Editing a minibinder against a Planifilum MarR family regulator

The target is a DNA-binding transcriptional regulator of the MarR family from Planifilum.

Target sequence: MNSRLAAIQEFESTLRVVFRSIHKDLSDLLGDQMTMAEYHVLKILHRDGSLRITDLAHDLGVSLSHVTNVTDRLEDKGWVVRRRSERDRRSVELHITEAGRKRMDQLLREKEKYFQEKLSSLPTETIHTLNDLLKRLI

Starting binder sequence: SRARRRRRVKKDAVEYYTLGEGLLNRAEELAEDDPERRREIRRLKRRIRRNKRIVEAMPGGVDPDENADLLDLARLVKLIIMLSP

All structures and binding effects described here are computed predictions, and none is an experimental measurement.

Trial 1 applies E15Y/Y16W to the starting binder, the initial template, and is predicted to destabilize the complex. Both positions lie in helix 1. Binder E15 hydrogen bonds to the backbone of target A37, whereas the tyrosine rests against target A37, V62 and H66 without that bond. W16 keeps the contact with target M36 and adds A37. Meanwhile, binder L19 leaves those residues for target L60, and binder N25 loses its hydrogen bond to target G61. The larger rings may cost more by disturbing their neighbors than they gain in packing. The template stays as it is.

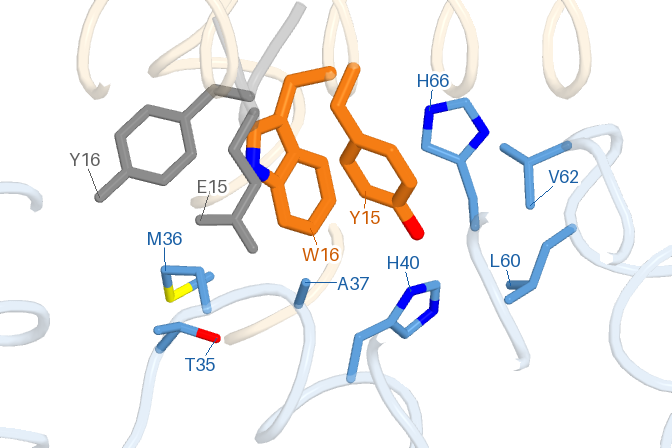
E15Y/Y16W, with old side chains in gray, new ones in orange and target residues, including M36, A37, V62 and H66, in blue. Only one of the repeated predictions is pictured each time, with dashes for its possible hydrogen bonds; only those that persist from model to model count as bonds in the text.

Trial 2, Y16E/E29R/L79Q, is far inferior by the score. In the template, binder Y16 lies against target M36, binder E29 hydrogen bonds to target H58, and L79 in binder helix 3 nestles among target F19, I22 and H23. The variant cannot be placed reliably on the target, so its contacts are unknown. Putting polar groups on largely nonpolar surfaces is a plausible cost, though no single edit can be blamed.

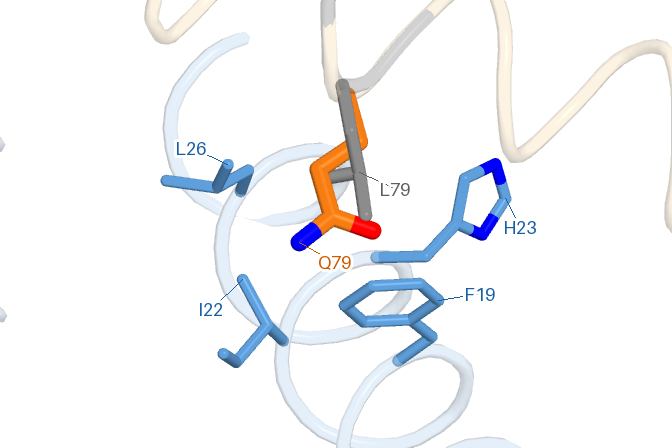
L79Q beside target F19, I22, H23 and L26.

In trial 3, R8K/A68E is predicted to stabilize the complex. A68 in binder helix 3 only grazes target R20, while the longer glutamate lies along it and forms a salt bridge. In helix 1, binder R8 has no lasting target contact and K8 just brushes target D32. Fuller contact with R20, from a side chain compatible with its positive charge, seems the likelier source of the gain, although the edits are not tested separately. Both enter the template.

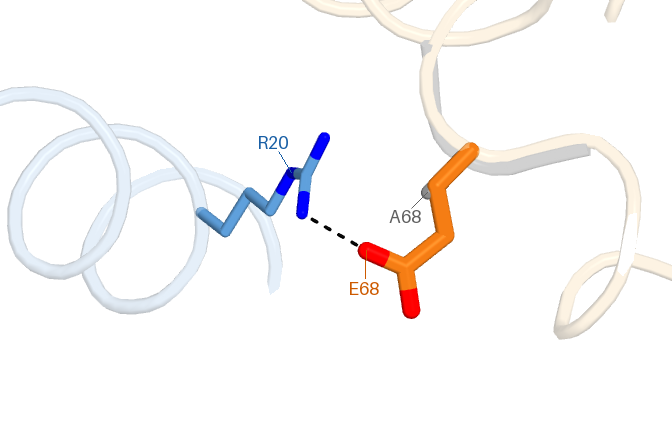
A68E next to target R20.

Trial 4 introduces R75L/L83A/S84T and is predicted to destabilize the complex greatly. Binder R75 sits near the like charge of target R20, but it also presses against target F19 and H23. Binder L83 meets target L26 and F115, and S84, just past helix 3, hydrogen bonds to target K43. No dependable binding arrangement emerges for the variant. Any relief of charge repulsion may be outweighed by lost packing, for instance where alanine replaces leucine. The edits are dropped.

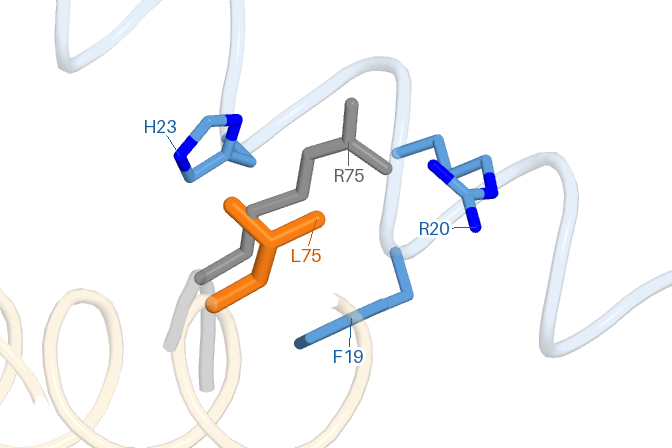
R75L with target F19, R20 and H23.

With T18P/M82F, trial 5 is inferior by the score. M82 in binder helix 3 contacts target L26, L30 and M36, and phenylalanine keeps these while adding target Y39 and K111. Binder position 18 skims target V62 and H66 before and after. Salt bridges appear from binder K8 and E15 to target D32 and R73, but binder E15 and E29 lose their hydrogen bonds to target A37 and H58. Proline lacks the amide hydrogen a helix relies on, so distortion of helix 1 could mask any benefit of the ring. Neither edit is kept.

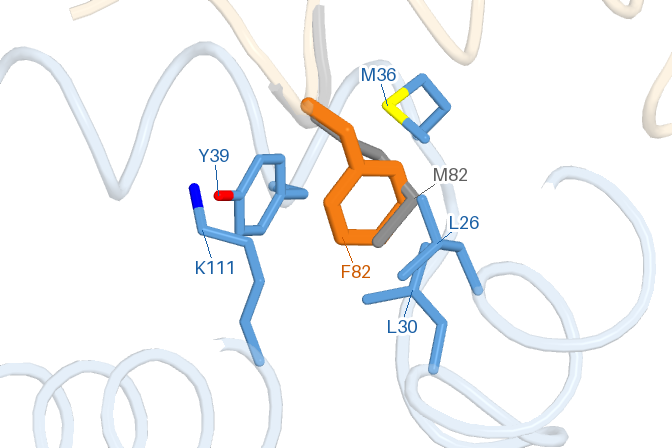
M82F among target L26, L30, M36, Y39 and K111.

Trial 6 combines E15Y/L76P/L83Y, and the result is far inferior by the score. The template uses binder E15 to hydrogen bond with target T35 and A37, binder L76 to cover target F19, and binder L83 to reach target L26 and F115. The variant's placement is too uncertain to read contacts from. A proline within helix 3 is a reasonable suspect, although either tyrosine may also fit poorly.

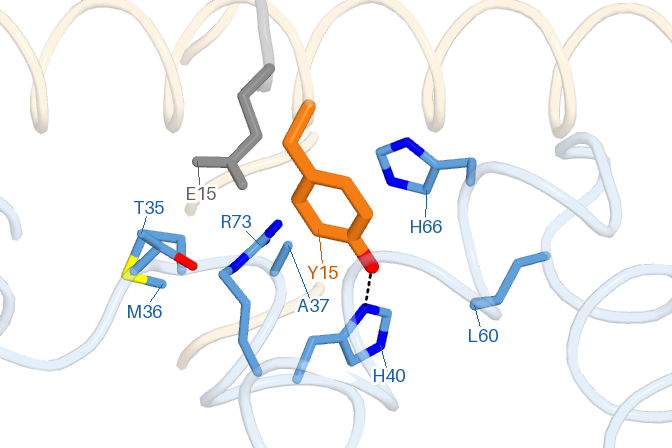
E15Y near target T35, M36, A37, H66 and R73.

The L23A/M82L pair in trial 7 is predicted to destabilize the complex. Binder L82 retains the methionine's partners and adds both packing and a backbone hydrogen bond with target Y39, but the backbone of binder S84 loses its bond to target K43. In helix 1, binder L23 lightly touches target H40 and L60, and alanine reaches only L60. The loss could reflect the smaller residue at 23 or a shifted helix end. The template is unchanged.

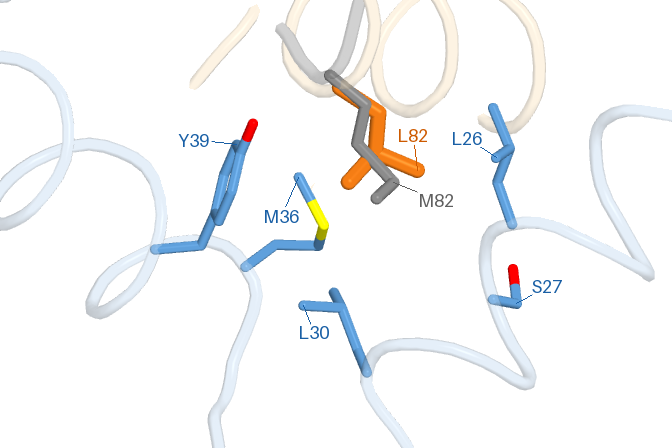
M82L among target L26, S27, L30, M36 and Y39.

Trial 8 makes E15Q/I81V and is far inferior by the score. Both substitutions are chemically modest, yet the prediction no longer settles on a trustworthy complex. Binder I81 lies against target M36, Y39 and H40, and valine, one carbon smaller, may fill that space less well. Glutamine removes the charge of binder E15, which could weaken its hydrogen bonds to target T35 and A37. The two effects cannot be separated here.

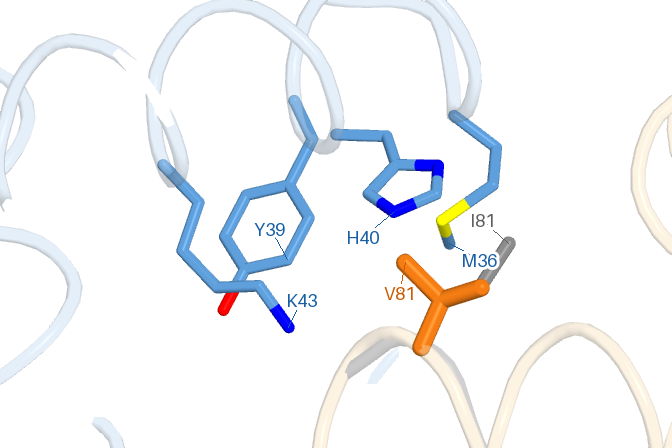
I81V beside target M36, Y39, H40 and K43.

In trial 9, E15Q/G22P is predicted to destabilize the complex severely. Binder G22, within helix 1, passes close to target L60, G61 and V62, and proline could bend the helix or crowd that approach. Again there is no reliable bound structure to inspect. E15Q is shared with the previous trial, which casts suspicion on it, but each time it has a companion that might explain the loss.

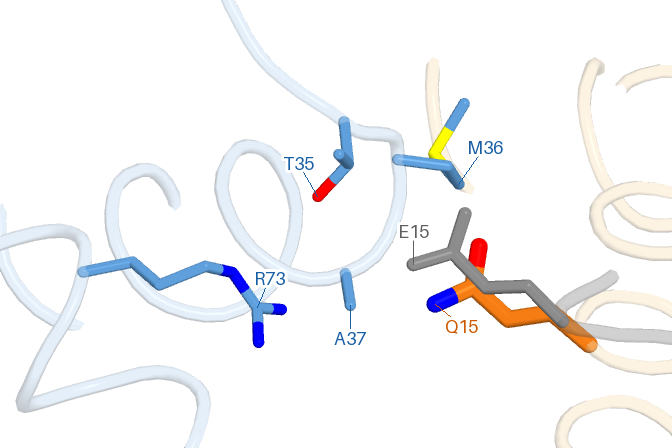
E15Q with target T35, M36, A37 and R73.

Trial 10, K8R/M58A/M82F, comes out inferior by the score. Binder R8 forms a salt bridge with target D32, binder F82 adds contact with target Y39, and binder E15 gains a salt bridge to target R73. These contacts do not explain the decline. Position 58, in a binder loop, has no persistent target contact as either residue, so an effect on the binder's own fold is possible. The edits are set aside.

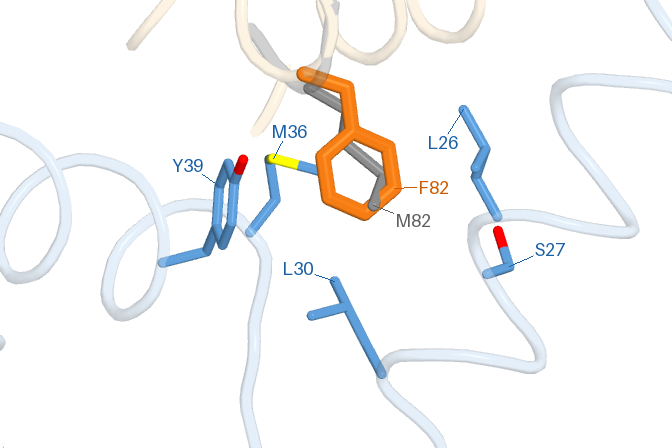
M82F with target L26, S27, L30, M36 and Y39.

Trial 11 tests K8Q/E15T/E68K, which is predicted to destabilize the complex. Binder Q8 loses the faint contact with target D32. The short T15 hardly reaches target A37 and makes none of the glutamate's hydrogen bonds. Binder K68 still lies along target R20, but now presents a like charge in place of a salt bridge. The changes at 15 and 68 are both plausible causes, and the template stands.

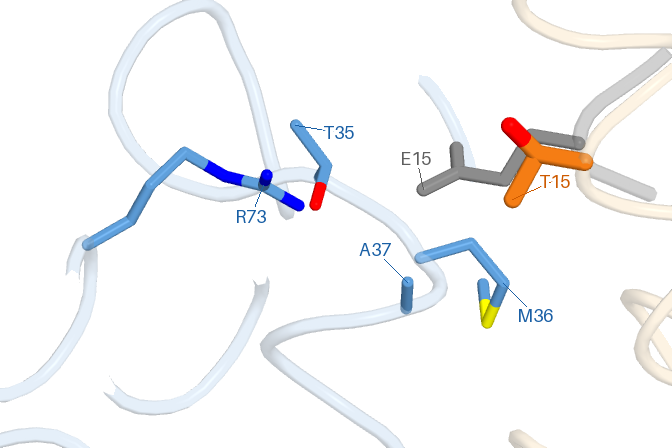
E15T near target T35, M36, A37 and R73.

With K45L/K78F, trial 12 is far superior by the score. K78 in binder helix 3 contacts target H23, S27 and M36 and hydrogen bonds to S27. Phenylalanine gives up that bond, keeps those neighbors and extends to target L26 and L30. This largely hydrophobic patch probably suits an aromatic ring better than a charged amine, which is costly to strip of water. Position 45 in binder helix 2 makes no sustained target contact, though leucine there might contribute through the fold. Both edits join the template.

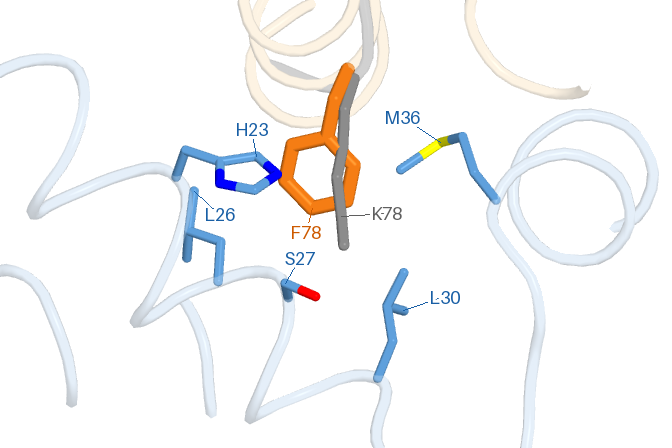
K78F among target H23, L26, S27, L30 and M36.

Trial 13 brings in G22H/D69W/D72M and is predicted to destabilize the complex greatly. Binder D69 and D72 each form a salt bridge with target R20, and both bridges vanish. W69 instead leans on target E12, and M72 on target R16 and F19. Binder H22 presses against target G61 and V62, while binder N25 and E15 lose hydrogen bonds to target G61 and T35. New contacts, including a bridge from binder E68 to target R16, apparently cannot replace the lost polar pairings. None of the edits is retained.

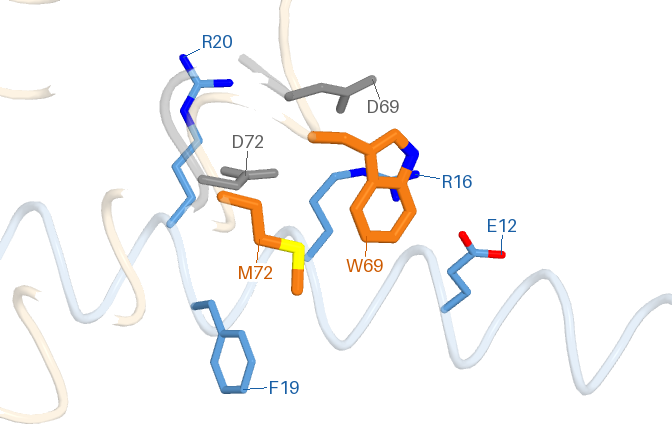
D69W/D72M with target E12, R16, F19 and R20.

In trial 14, E15Y/L79A is far inferior by the score. In this template, binder E15 hydrogen bonds to target T35 and the backbone of M36 and A37, and pairs with target R73. Tyrosine is unlikely to reproduce that network, and alanine at binder position 79 probably leaves a gap beside target F19, I22 and H23. These are inferences from the template, since the variant has no credible modelled position on the target.

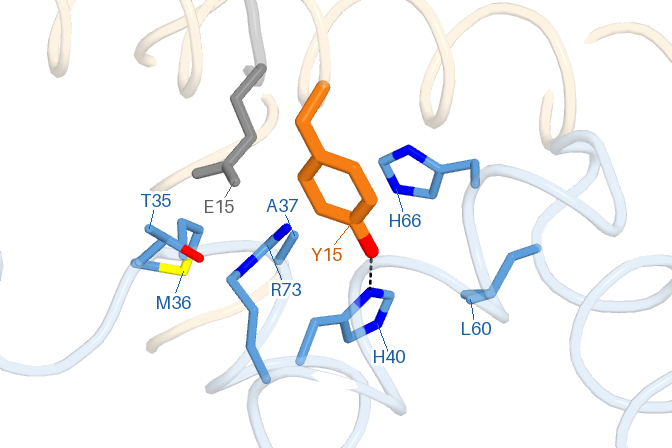
E15Y beside target T35, M36, A37, H40 and R73.

Trial 15, E21D/E68Y, is about level with the template by the score. Position 21 in binder helix 1 has no stable target contact either way. Binder Y68 stays against target R20 without a salt bridge, and binder D69 also loses its bridge, while binder Y16 gains a hydrogen bond to target H23 and binder E15 settles against target M36. A negative charge at 68 thus seems dispensable, perhaps because a ring can also lie favorably against arginine. The edits are not adopted.

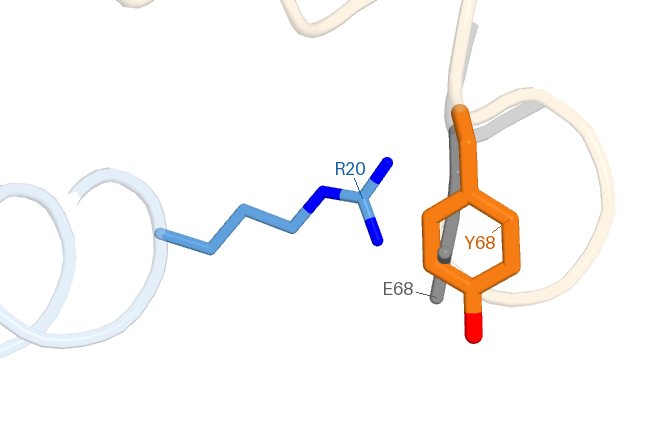
E68Y next to target R20.

Trial 16 applies T18V/E56A/M82F and is predicted to stabilize the complex. Binder F82 trades target L30 for packing against L107 and K111, and its backbone gains a hydrogen bond to target Y39. Binder L83 picks up target L26 and binder R26 picks up target G61, while binder L79 loses target I22. Binder V18 still only skims target V62 and H66, and A56 in helix 2 has no regular target partner. M82F also appears in two inferior variants, so its value may depend on the accompanying edits or on binder F78, one helical turn away. All three edits are kept.

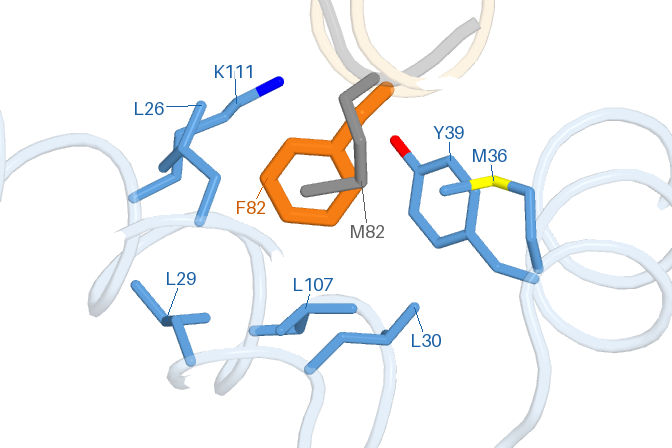
M82F among target L26, M36, Y39, L107 and K111.

The best design overall carries R8K/T18V/K45L/E56A/A68E/K78F/M82F. It is far superior to the start by the score, and its interface is predicted with confidence.

Final binder sequence: SRARRRRKVKKDAVEYYVLGEGLLNRAEELAEDDPERRREIRRLLRRIRRNKRIVAAMPGGVDPDENEDLLDLARLVFLIIFLSP

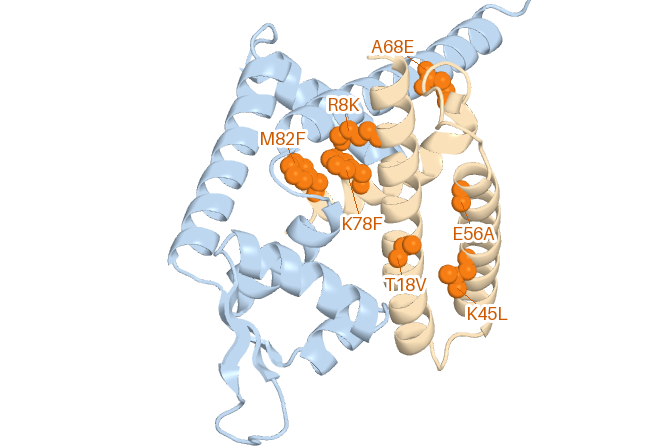
The whole final complex, with the target in pale blue, the binder in pale orange and side chains that differ from the start as orange spheres.

Against this target, the predictions favor a well-filled hydrophobic face on binder helix 3. Phenylalanines at 78 and 82, together with L76, L79, I81 and L83, cover a target surface that includes F19, H23, L26, L30, M36, Y39 and F115. Beside it, they favor acidic binder residues at 69 and 72 facing target R20, with either glutamate or tyrosine tolerated at 68. The backbone at the end of helix 3 supplies hydrogen bonds to target Y39, K43 and K111.

On binder helix 1, the predictions favor glutamate at 15 near target T35 to A37, Y16 and L19 against target M36, a glycine at 22, and polar N25, R26 and E29 bonding to target G61 or H58. Variants that replace E15, put proline in either contacting helix, shrink the hydrophobic face or make it more polar, or bring lysine up to target R20 are all disfavored. Every trial changes several residues at once, so these preferences are firmer as a pattern than at any single position.